# Acylphosphatase and a nanobody: a case study in side-chain recognition

The target is acylphosphatase from Clostridia, possibly a single domain of the full protein, and the binder is a nanobody.

Target sequence: MKIRKKLVFYGEVQGVGFRYRAYYIAQSLDLAGWVYNRWDGNVEMEVEGEQTAITSLIARLKTAPFLRIDRVEQEEIPVKNESGFRVMD

Starting binder sequence: QVQLQESGGGLVQAGGSLRLSCAASGITLRNNLLAWYRQTPGKQRERIAIINSEGRTRYVDSVKGRFTISRDDAKNTMYLQMNSLIPEDTAVYYCNLLDNSGGDGARFWGRGTQVTVSS

The predicted pose of the binder on its target:
Amino acid sequence: MKIRKKLVFYGEVQGVGFRYRAYYIAQSLDLAGWVYNRWDGNVEMEVEGEQTAITSLIARLKTAPFLRIDRVEQEEIPVKNESGFRVMD
Amino acid sequence: QVQLQESGGGLVQAGGSLRLSCAASGITLRNNLLAWYRQTPGKQRERIAIINSEGRTRYVDSVKGRFTISRDDAKNTMYLQMNSLIPEDTAVYYCNLLDNSGGDGARFWGRGTQVTVSS
């Protein structure tokens, strides 16, 4: 079943390769959406696909080297039926 | 070579004030996100205040209303004004610069300055 989530990653998450890691993981899991560096040094993401794939993305980001995720805010939002995952600048 | 140098730390009685400075060399503060962190022994460092290139700020609840972050890009220096200090503010304070201008960006850290608040 396809779902969509808005995520905010708090911590030492900018300047550490987070967005590119998220991009490659999302592509490998066939997830759609985008990832964006917020003005406050945190990272915002929307991700759409299978719930198990979204859970795997978050888990793999939490265990990634060189970054520190202190908190993840999650909110389920309406599906947009997008394709592809992109890094927004 | 990028260097961030904190100064202004020391011993102060509760209720007192300190002003920390962070001078940068080898990199401009202009257009970069700046932050103050603090760390107590045995804990991870905590980001307590941030200021972006446009002067927009955010603080953690424990320092809001007592601490003020500011930047002077012409002097290439960032500041933390700390008022109404309490013993729980005792920590090593670090300045941090996030440069997002090159690809994935880079983080730079100062060496830290000790602040000790006695009761």

All structures and binding outcomes below are computed, not measured: likely, but unverified, predictions from a structural model. Numbering runs sequentially along each chain as shown, not by an antibody scheme.

## Tryptophan in place of Ile50, isoleucine in place of Arg58

Consequence of tryptophan in place of Ile50 together with isoleucine in place of Arg58, both in CDR2: much weaker predicted binding. The parent, here the starting binder, is kept. In it, Ile50 rests against target Trp39 and Asp40, while Arg58 covers the same two residues and forms a salt bridge with Asp40. The model finds no reliable placement for the candidate. Isoleucine carries no charge, so losing the partner of Asp40 is a plausible reason, though the two mutations are not separated.

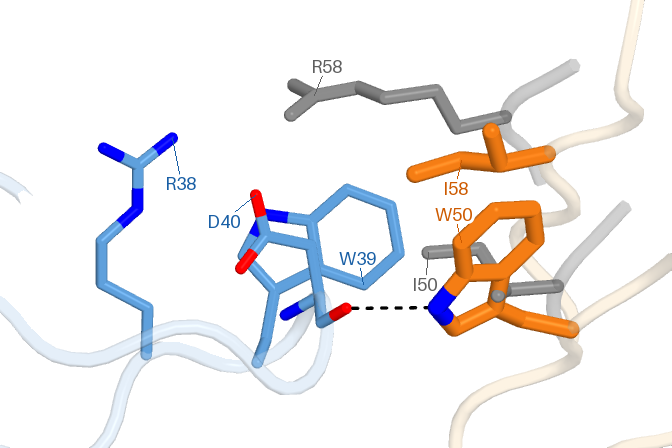
Binder mutations Ile50 to tryptophan and Arg58 to isoleucine, with old side chains in gray, new ones in orange, and target Arg38, Trp39 and Asp40 in blue. Each close-up shows one of several predicted models, with close polar atoms joined by dashes; the text counts only contacts that most of the models share.

## Methionine in place of Ile50, alanine in place of Leu98

A change is made to the binder: methionine in place of Ile50 in CDR2 and alanine in place of Leu98 in CDR3. The predicted outcome for binding is a steep decline, and the parent stays. Ile50 lies on target Trp39 and Asp40; Leu98 lies on target Gln14. Neither contact can be traced in the candidate, whose pose is uncertain. Alanine is much smaller than leucine, so lost nonpolar surface over Gln14 may contribute.

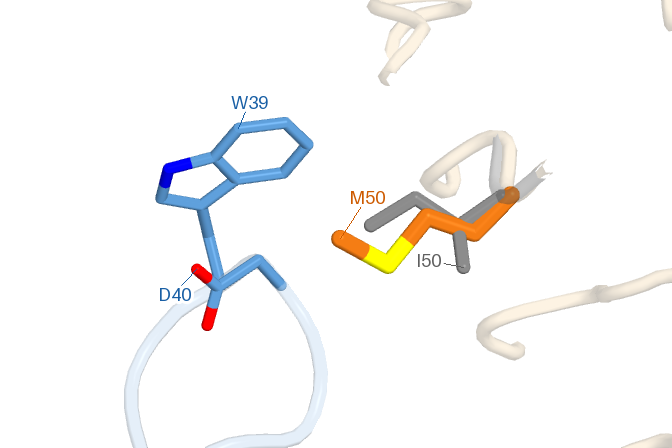
Methionine in place of binder Ile50, laid onto the earlier design's pose, with target Trp39 and Asp40.

## Proline in place of Arg56, tyrosine in place of Leu98

Relative to the parent, proline in place of Arg56 in CDR2 with tyrosine in place of Leu98 in CDR3 seems to disfavor complex formation strongly. The parent is retained. Its Arg56 extends over target Trp39, and its Leu98 touches target Gln14. The model cannot place the new side chains with confidence. Proline is far shorter than arginine, so reduced cover of Trp39 is one possible cause; the tyrosine may also matter.

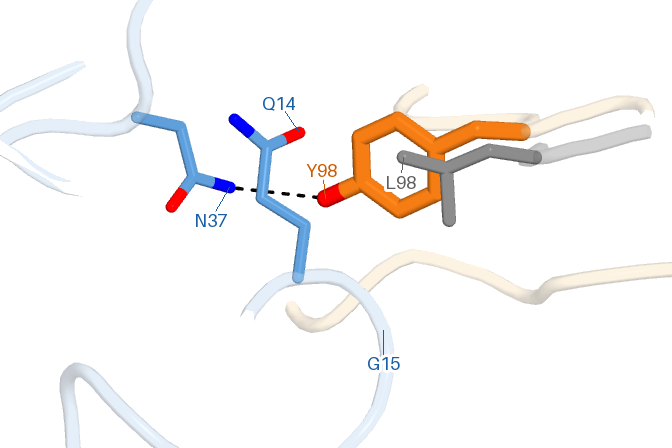
Tyrosine in place of binder Leu98, near target Gln14, Gly15 and Asn37.

## Tryptophan in place of Leu33, glutamate in place of Gly103

Tryptophan in place of Leu33 in CDR1, combined with glutamate in place of Gly103 in CDR3, probably impairs binding badly. The parent is unchanged. Leu33 only grazes target Trp39, Asp40 and Gly41, and Gly103 comes just within reach of target Arg19 and Tyr20. Both positions gain considerable bulk, which may crowd surfaces that already lie close. With no dependable pose, the model cannot show which mutation does the harm.

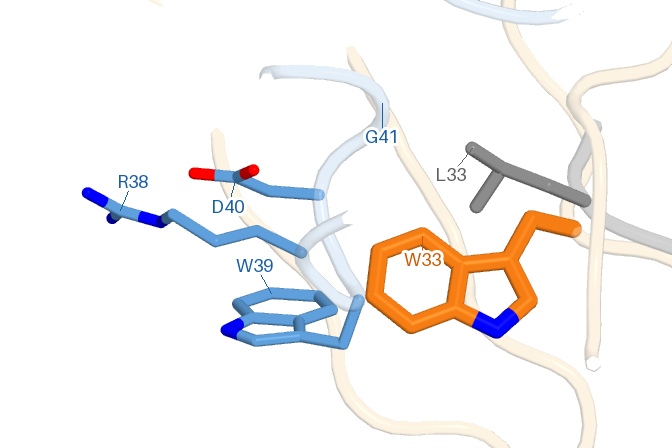
Tryptophan in place of binder Leu33, laid onto the earlier design's pose, with target Arg38, Trp39, Asp40 and Gly41.

## Leucine in place of Ile50, tyrosine in place of Arg56

Leucine in place of Ile50 and tyrosine in place of Arg56, both in CDR2, greatly weaken predicted binding to the target. The parent carries on. There, Ile50 meets target Trp39 and Asp40 while Arg56 lies against Trp39. Leucine is as nonpolar as isoleucine, and tyrosine could in principle stack on a tryptophan, so simple chemistry does not account for so large a loss. Nor do the contacts, since the candidate's pose is unresolved.

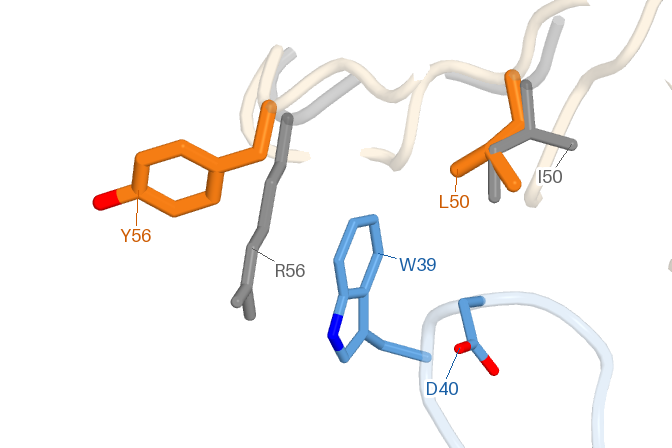
Leucine in place of binder Ile50 and tyrosine in place of binder Arg56, facing target Trp39 and Asp40.

## Tryptophan in place of Asn52, tyrosine in place of Arg56, glutamine in place of Leu98

Consequence of tryptophan in place of Asn52, tyrosine in place of Arg56 and glutamine in place of Leu98: severely weakened predicted binding. The parent is not replaced. In it, Asn52 and Arg56 of CDR2 both contact target Trp39, and Leu98 of CDR3 contacts target Gln14. No trustworthy arrangement emerges for the three newcomers. Tryptophan is much larger than asparagine and may crowd Trp39, but the shares of the three mutations remain unknown.

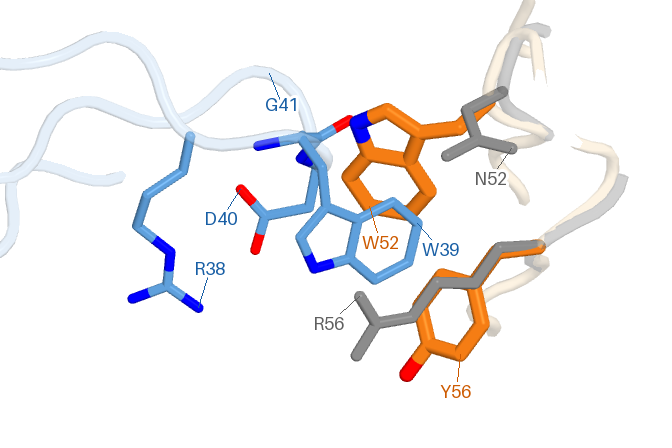
Tryptophan in place of binder Asn52 and tyrosine in place of binder Arg56, laid onto the earlier design's pose, with target Arg38, Trp39, Asp40 and Gly41.

## Aspartate in place of Asn100, asparagine in place of Asp104

A change is made to the binder: aspartate in place of Asn100 and asparagine in place of Asp104, both in CDR3. The predicted outcome for binding is a large decline, so the parent remains. Asn100 hydrogen-bonds to target Gln14. The Asp104 side chain hydrogen-bonds to the backbone of target Gly17 and also touches Tyr20. Both replacements can still form hydrogen bonds, and without a settled pose the contacts leave the loss unexplained.

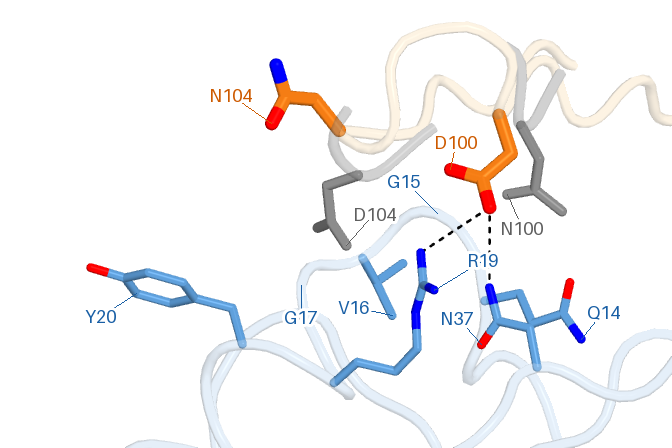
Aspartate in place of binder Asn100 and asparagine in place of binder Asp104, near target Gln14, Gly15, Val16, Gly17, Arg19, Tyr20 and Asn37.

## Leucine in place of Ile50, threonine in place of Asn100, asparagine in place of Asp104

Relative to the parent, leucine in place of Ile50, threonine in place of Asn100 and asparagine in place of Asp104 together seem to disfavor complex formation by a wide margin. The parent is kept. The positions normally serve target Trp39 and Asp40, Gln14, and Gly17 with Tyr20, respectively. Two of these mutations also appear in earlier candidates, but always in company. The interface cannot be modelled confidently, so no single culprit can be named.

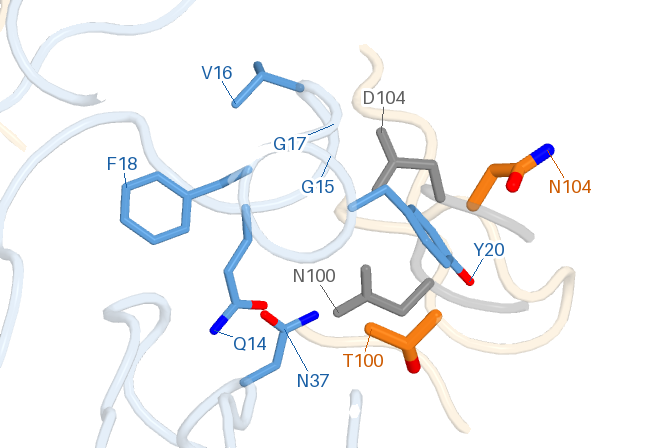
Threonine in place of binder Asn100 and asparagine in place of binder Asp104, near target Gln14, Gly15, Val16, Gly17, Phe18, Tyr20 and Asn37.

## Isoleucine in place of Leu33, lysine in place of Arg56

Isoleucine in place of Leu33 in CDR1 and lysine in place of Arg56 in CDR2 probably impair binding, by a plain rather than a large margin. The parent stands. Its Leu33 has only marginal contact with target Trp39, Asp40 and Gly41, whereas Arg56 lies on Trp39. Lysine preserves arginine's positive charge, so charge alone appears insufficient in this pairing. The candidate's contacts are too uncertain to say more.

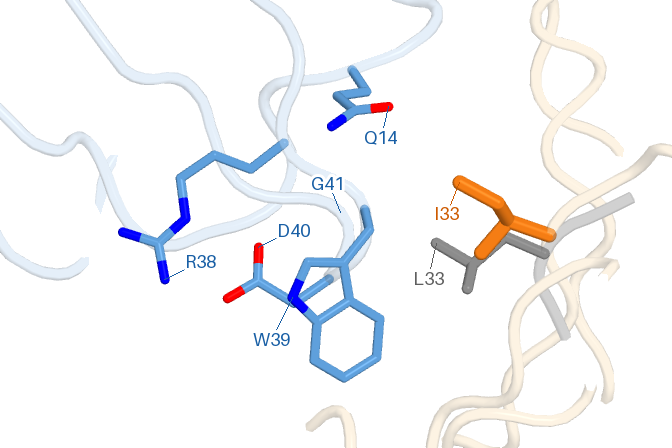
Isoleucine in place of binder Leu33, near target Gln14, Arg38, Trp39, Asp40 and Gly41.

## Aspartate in place of Leu98, arginine in place of Gly103

Aspartate in place of Leu98 and arginine in place of Gly103, both in CDR3, weaken predicted binding to the target drastically. The parent is not displaced. Leu98 offers a nonpolar surface to target Gln14, and Gly103 sits at the edge of contact with target Arg19 and Tyr20. A new arginine near Arg19 would bring like charges together, a possible penalty. The pose is too unsure to test this or to apportion the loss.

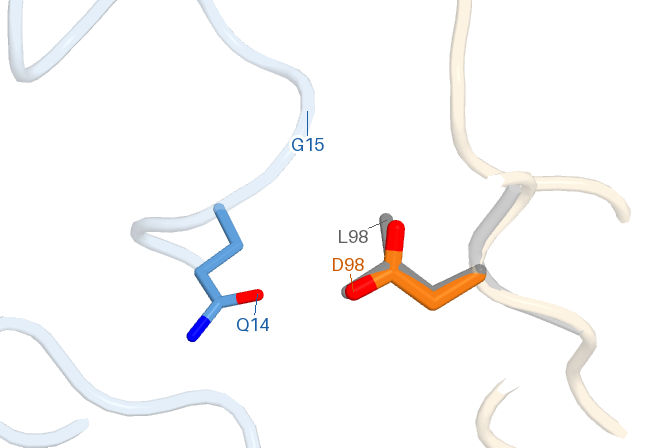
Aspartate in place of binder Leu98, laid onto the earlier design's pose, with target Gln14 and Gly15.

## Proline in place of Leu98, asparagine in place of Gly105, asparagine in place of Arg107

Consequence of proline in place of Leu98 with asparagine in place of both Gly105 and Arg107: far weaker predicted binding. The parent is retained. Within its CDR3, Leu98 covers target Gln14, Gly105 skims Gly15, and Arg107 contacts Glu12 while its side chain hydrogen-bonds to the backbone of Gln14. Proline restricts backbone freedom, so a disturbed loop is conceivable. The model gives no firm interface, and the three effects stay entangled.

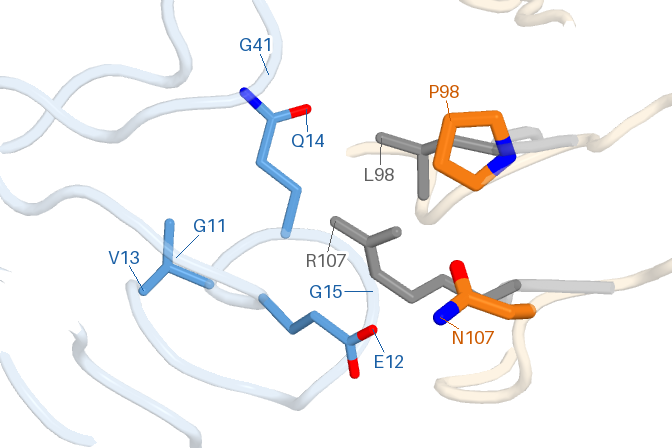
Proline in place of binder Leu98 and asparagine in place of binder Arg107, near target Gly11, Glu12, Val13, Gln14, Gly15 and Gly41.

## Isoleucine in place of Leu29, tyrosine in place of Asp104

A change is made to the binder: isoleucine in place of Leu29 in CDR1 and tyrosine in place of Asp104 in CDR3. The predicted outcome for binding is an improvement, and this candidate becomes the parent. Position 29 has no lasting target contact before or after. At 104, the hydrogen bond to the backbone of target Gly17 disappears and tyrosine keeps contact with Gly17. The listed contacts therefore do not explain the gain.

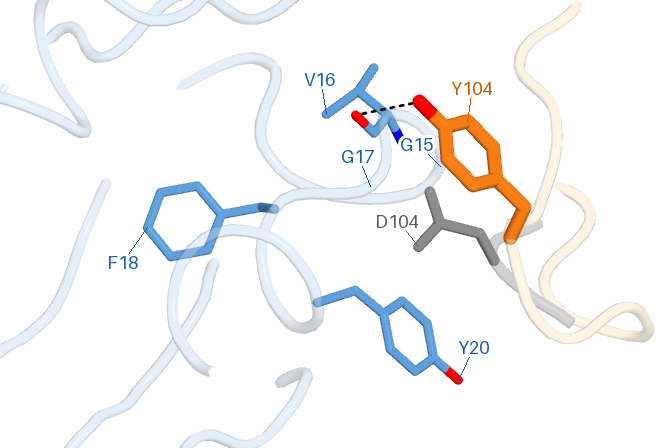
Tyrosine in place of binder Asp104, near target Gly15, Val16, Gly17, Phe18 and Tyr20.

## Methionine in place of Asn32, asparagine in place of Arg107

Relative to the parent, methionine in place of Asn32 in CDR1 and asparagine in place of Arg107 in CDR3 seem to favor complex formation. Both are carried forward in a new parent. Residue 32 makes no steady contact in either design. Asn107 gives up arginine's contact with target Glu12 and its hydrogen bond to the Gln14 backbone, keeping only light touches on Gln14, Gly15 and Val16. Elsewhere, Leu33 now meets Asp40 and framework Arg45 meets Glu12. Removing one bulky arginine may leave Glu12 more open to the other.

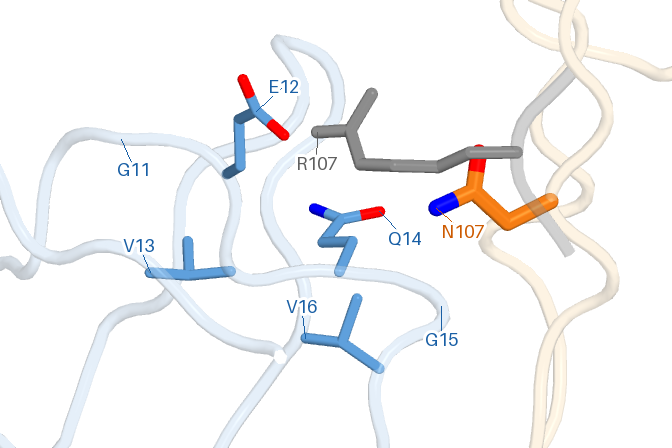
Asparagine in place of binder Arg107, near target Gly11, Glu12, Val13, Gln14, Gly15 and Val16.

## Histidine in place of Leu98, histidine in place of Tyr104

Histidine in place of Leu98 and histidine in place of Tyr104, both in CDR3, probably impair binding severely. The parent stays. Its Leu98 lies on target Gln14, and its Tyr104 now rests on target Tyr20. Histidine is more polar than leucine and may suit the first position less well. No credible pose is available to confirm this, or to divide the loss between the two.

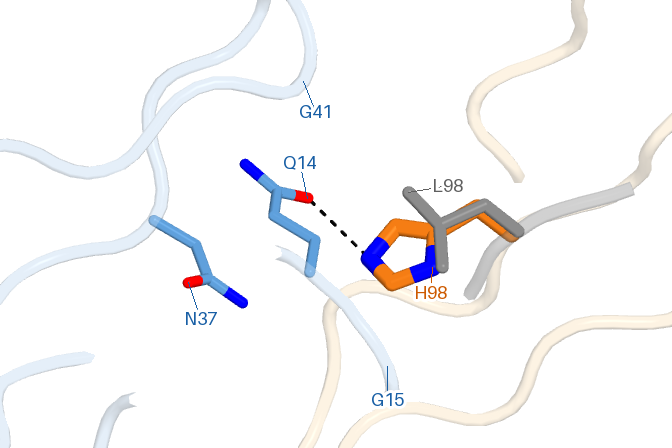
Histidine in place of binder Leu98, near target Gln14, Gly15, Asn37 and Gly41.

## Aspartate in place of Leu33, histidine in place of Tyr104

Aspartate in place of Leu33 in CDR1 and histidine in place of Tyr104 in CDR3 weaken predicted binding to the target heavily. The parent is unchanged. Leu33 contacts target Asp40 there, and Tyr104 contacts target Tyr20. An aspartate at 33 would place negative charge near Asp40, so repulsion is a reasonable suspicion. The histidine could contribute too, and the model's pose is not dependable enough to decide.

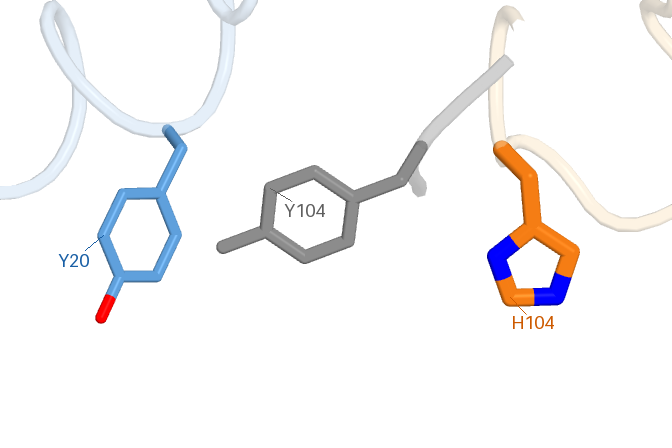
Histidine in place of binder Tyr104, laid onto the earlier design's pose, with target Tyr20.

## Aspartate in place of Tyr104, arginine in place of Asn107

Consequence of aspartate in place of Tyr104 and arginine in place of Asn107, which restores the starting residues at both CDR3 positions: weakened predicted binding, plainly but not drastically. The parent is kept. Asp104 still touches target Tyr20, and the Arg107 side chain regains its hydrogen bond to the Gln14 backbone. Meanwhile, framework Arg45 loses its close contact with target Glu12. Renewed crowding by a second arginine may be responsible.

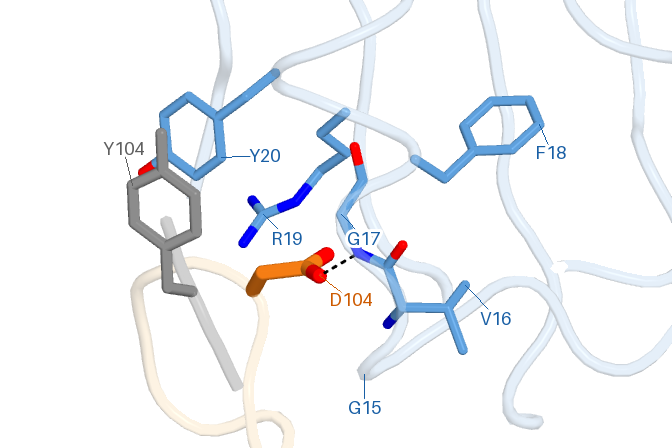
Aspartate in place of binder Tyr104, near target Gly15, Val16, Gly17, Phe18, Arg19 and Tyr20.

## Arginine in place of Asn100, aspartate in place of Tyr104, isoleucine in place of Ala106

A change is made to the binder: arginine in place of Asn100, aspartate in place of Tyr104 and isoleucine in place of Ala106, all in CDR3. The predicted outcome for binding is an improvement, and the candidate becomes the parent. Asn100's hydrogen bonds to target Gln14 and the Arg38 backbone give way to one from Arg100 to the Asn37 backbone. Asp104 gains a backbone-to-backbone hydrogen bond with Gly15, and its side chain bonds to the backbone of Val16 and Gly17. Ile106 merely brushes Gly15. Asn107 gains a hydrogen bond to the Gln14 backbone, while Leu33 loses Asp40. The richer polar contacts may explain the gain, but the mutations are not isolated.

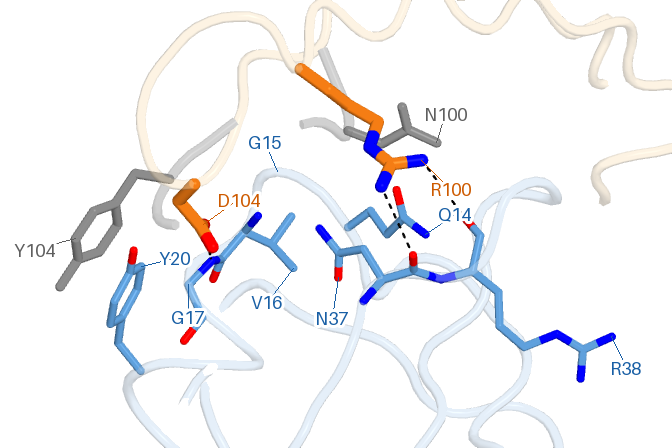
Arginine in place of binder Asn100 and aspartate in place of binder Tyr104, near target Gln14, Gly15, Val16, Gly17, Tyr20, Asn37 and Arg38.

## Asparagine in place of Met32, histidine in place of Asn107

Relative to the parent, asparagine in place of Met32 in CDR1 and histidine in place of Asn107 in CDR3 seem to disfavor complex formation, by a plain margin. The parent remains. Residue 32 again lacks steady contact. His107 keeps the side-chain hydrogen bond to the target Gln14 backbone and adds contact with Gly15, yet Ile50 loses Trp39. That lost nonpolar contact may outweigh the local gain.

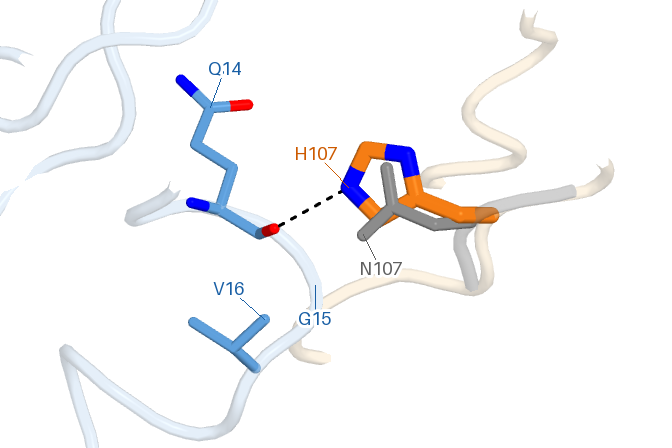
Histidine in place of binder Asn107, near target Gln14, Gly15 and Val16.

## The final design

The best design overall is the parent carrying Arg100, Asp104 and Ile106. It is predicted to be far better than the starting binder, with a moderately confident interface. It also retains Ile29, Met32 and Asn107; Asp104 matches the starting residue.

Final binder sequence: QVQLQESGGGLVQAGGSLRLSCAASGITIRNMLLAWYRQTPGKQRERIAIINSEGRTRYVDSVKGRFTISRDDAKNTMYLQMNSLIPEDTAVYYCNLLDRSGGDGINFWGRGTQVTVSS

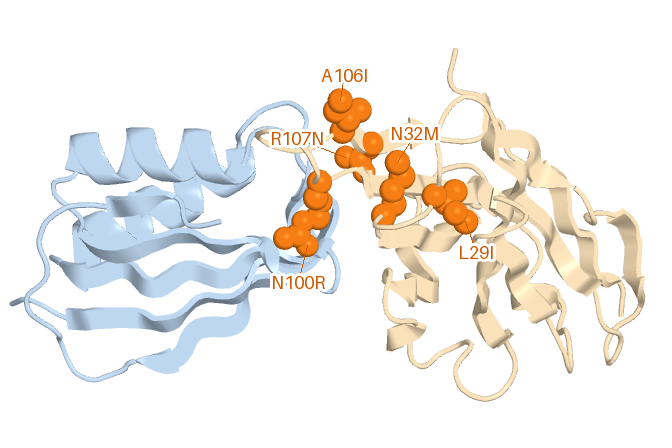
The whole final complex, with the target in pale blue, the binder in pale orange, and side chains that differ from the start as orange spheres.

## What this target wants from a binder

The predictions favor a CDR2 surface fitted to target Trp39 and Asp40. Ile50 supplies nonpolar contact, Asn52 and Arg56 cover Trp39, and Arg58 pairs its positive charge with Asp40. Every candidate altering these positions fares worse, although each contains more than one mutation. Keeping them is the cautious choice.

In CDR3, leucine at 98 is favored against target Gln14: alanine, tyrosine, glutamine, aspartate, proline and histidine all appear in losing combinations. Position 104 depends on its surroundings. Tyrosine accompanies one gain, but aspartate belongs to the best design, where it hydrogen-bonds along target Gly15, Val16 and Gly17. Asparagine and histidine there appear only in losing candidates. Arginine at 100 reaches the Asn37 backbone in the best design, while a small polar asparagine at 107 reaches the Gln14 backbone. Restoring arginine or introducing histidine at 107 accompanies a loss.

Framework residues matter too. Arg45 pairs with target Glu12, Arg47 hydrogen-bonds to Asn42 and the Gly11 backbone, Gln44 lies on Arg68, and Tyr37 supports Glu12. None of these four is mutated, so their importance is inferred from contacts alone.

The predictions advise against added bulk at Leu33 or Gly103, and against negative charge near Asp40, with doubt because these mutations came in combinations. The gains involving Ile29, Met32 and Ile106 likewise cannot be assigned to those residues individually. A further lesson is that contact at one position is not enough: a new touch can coincide with a loss elsewhere, so the whole interface has to be judged together.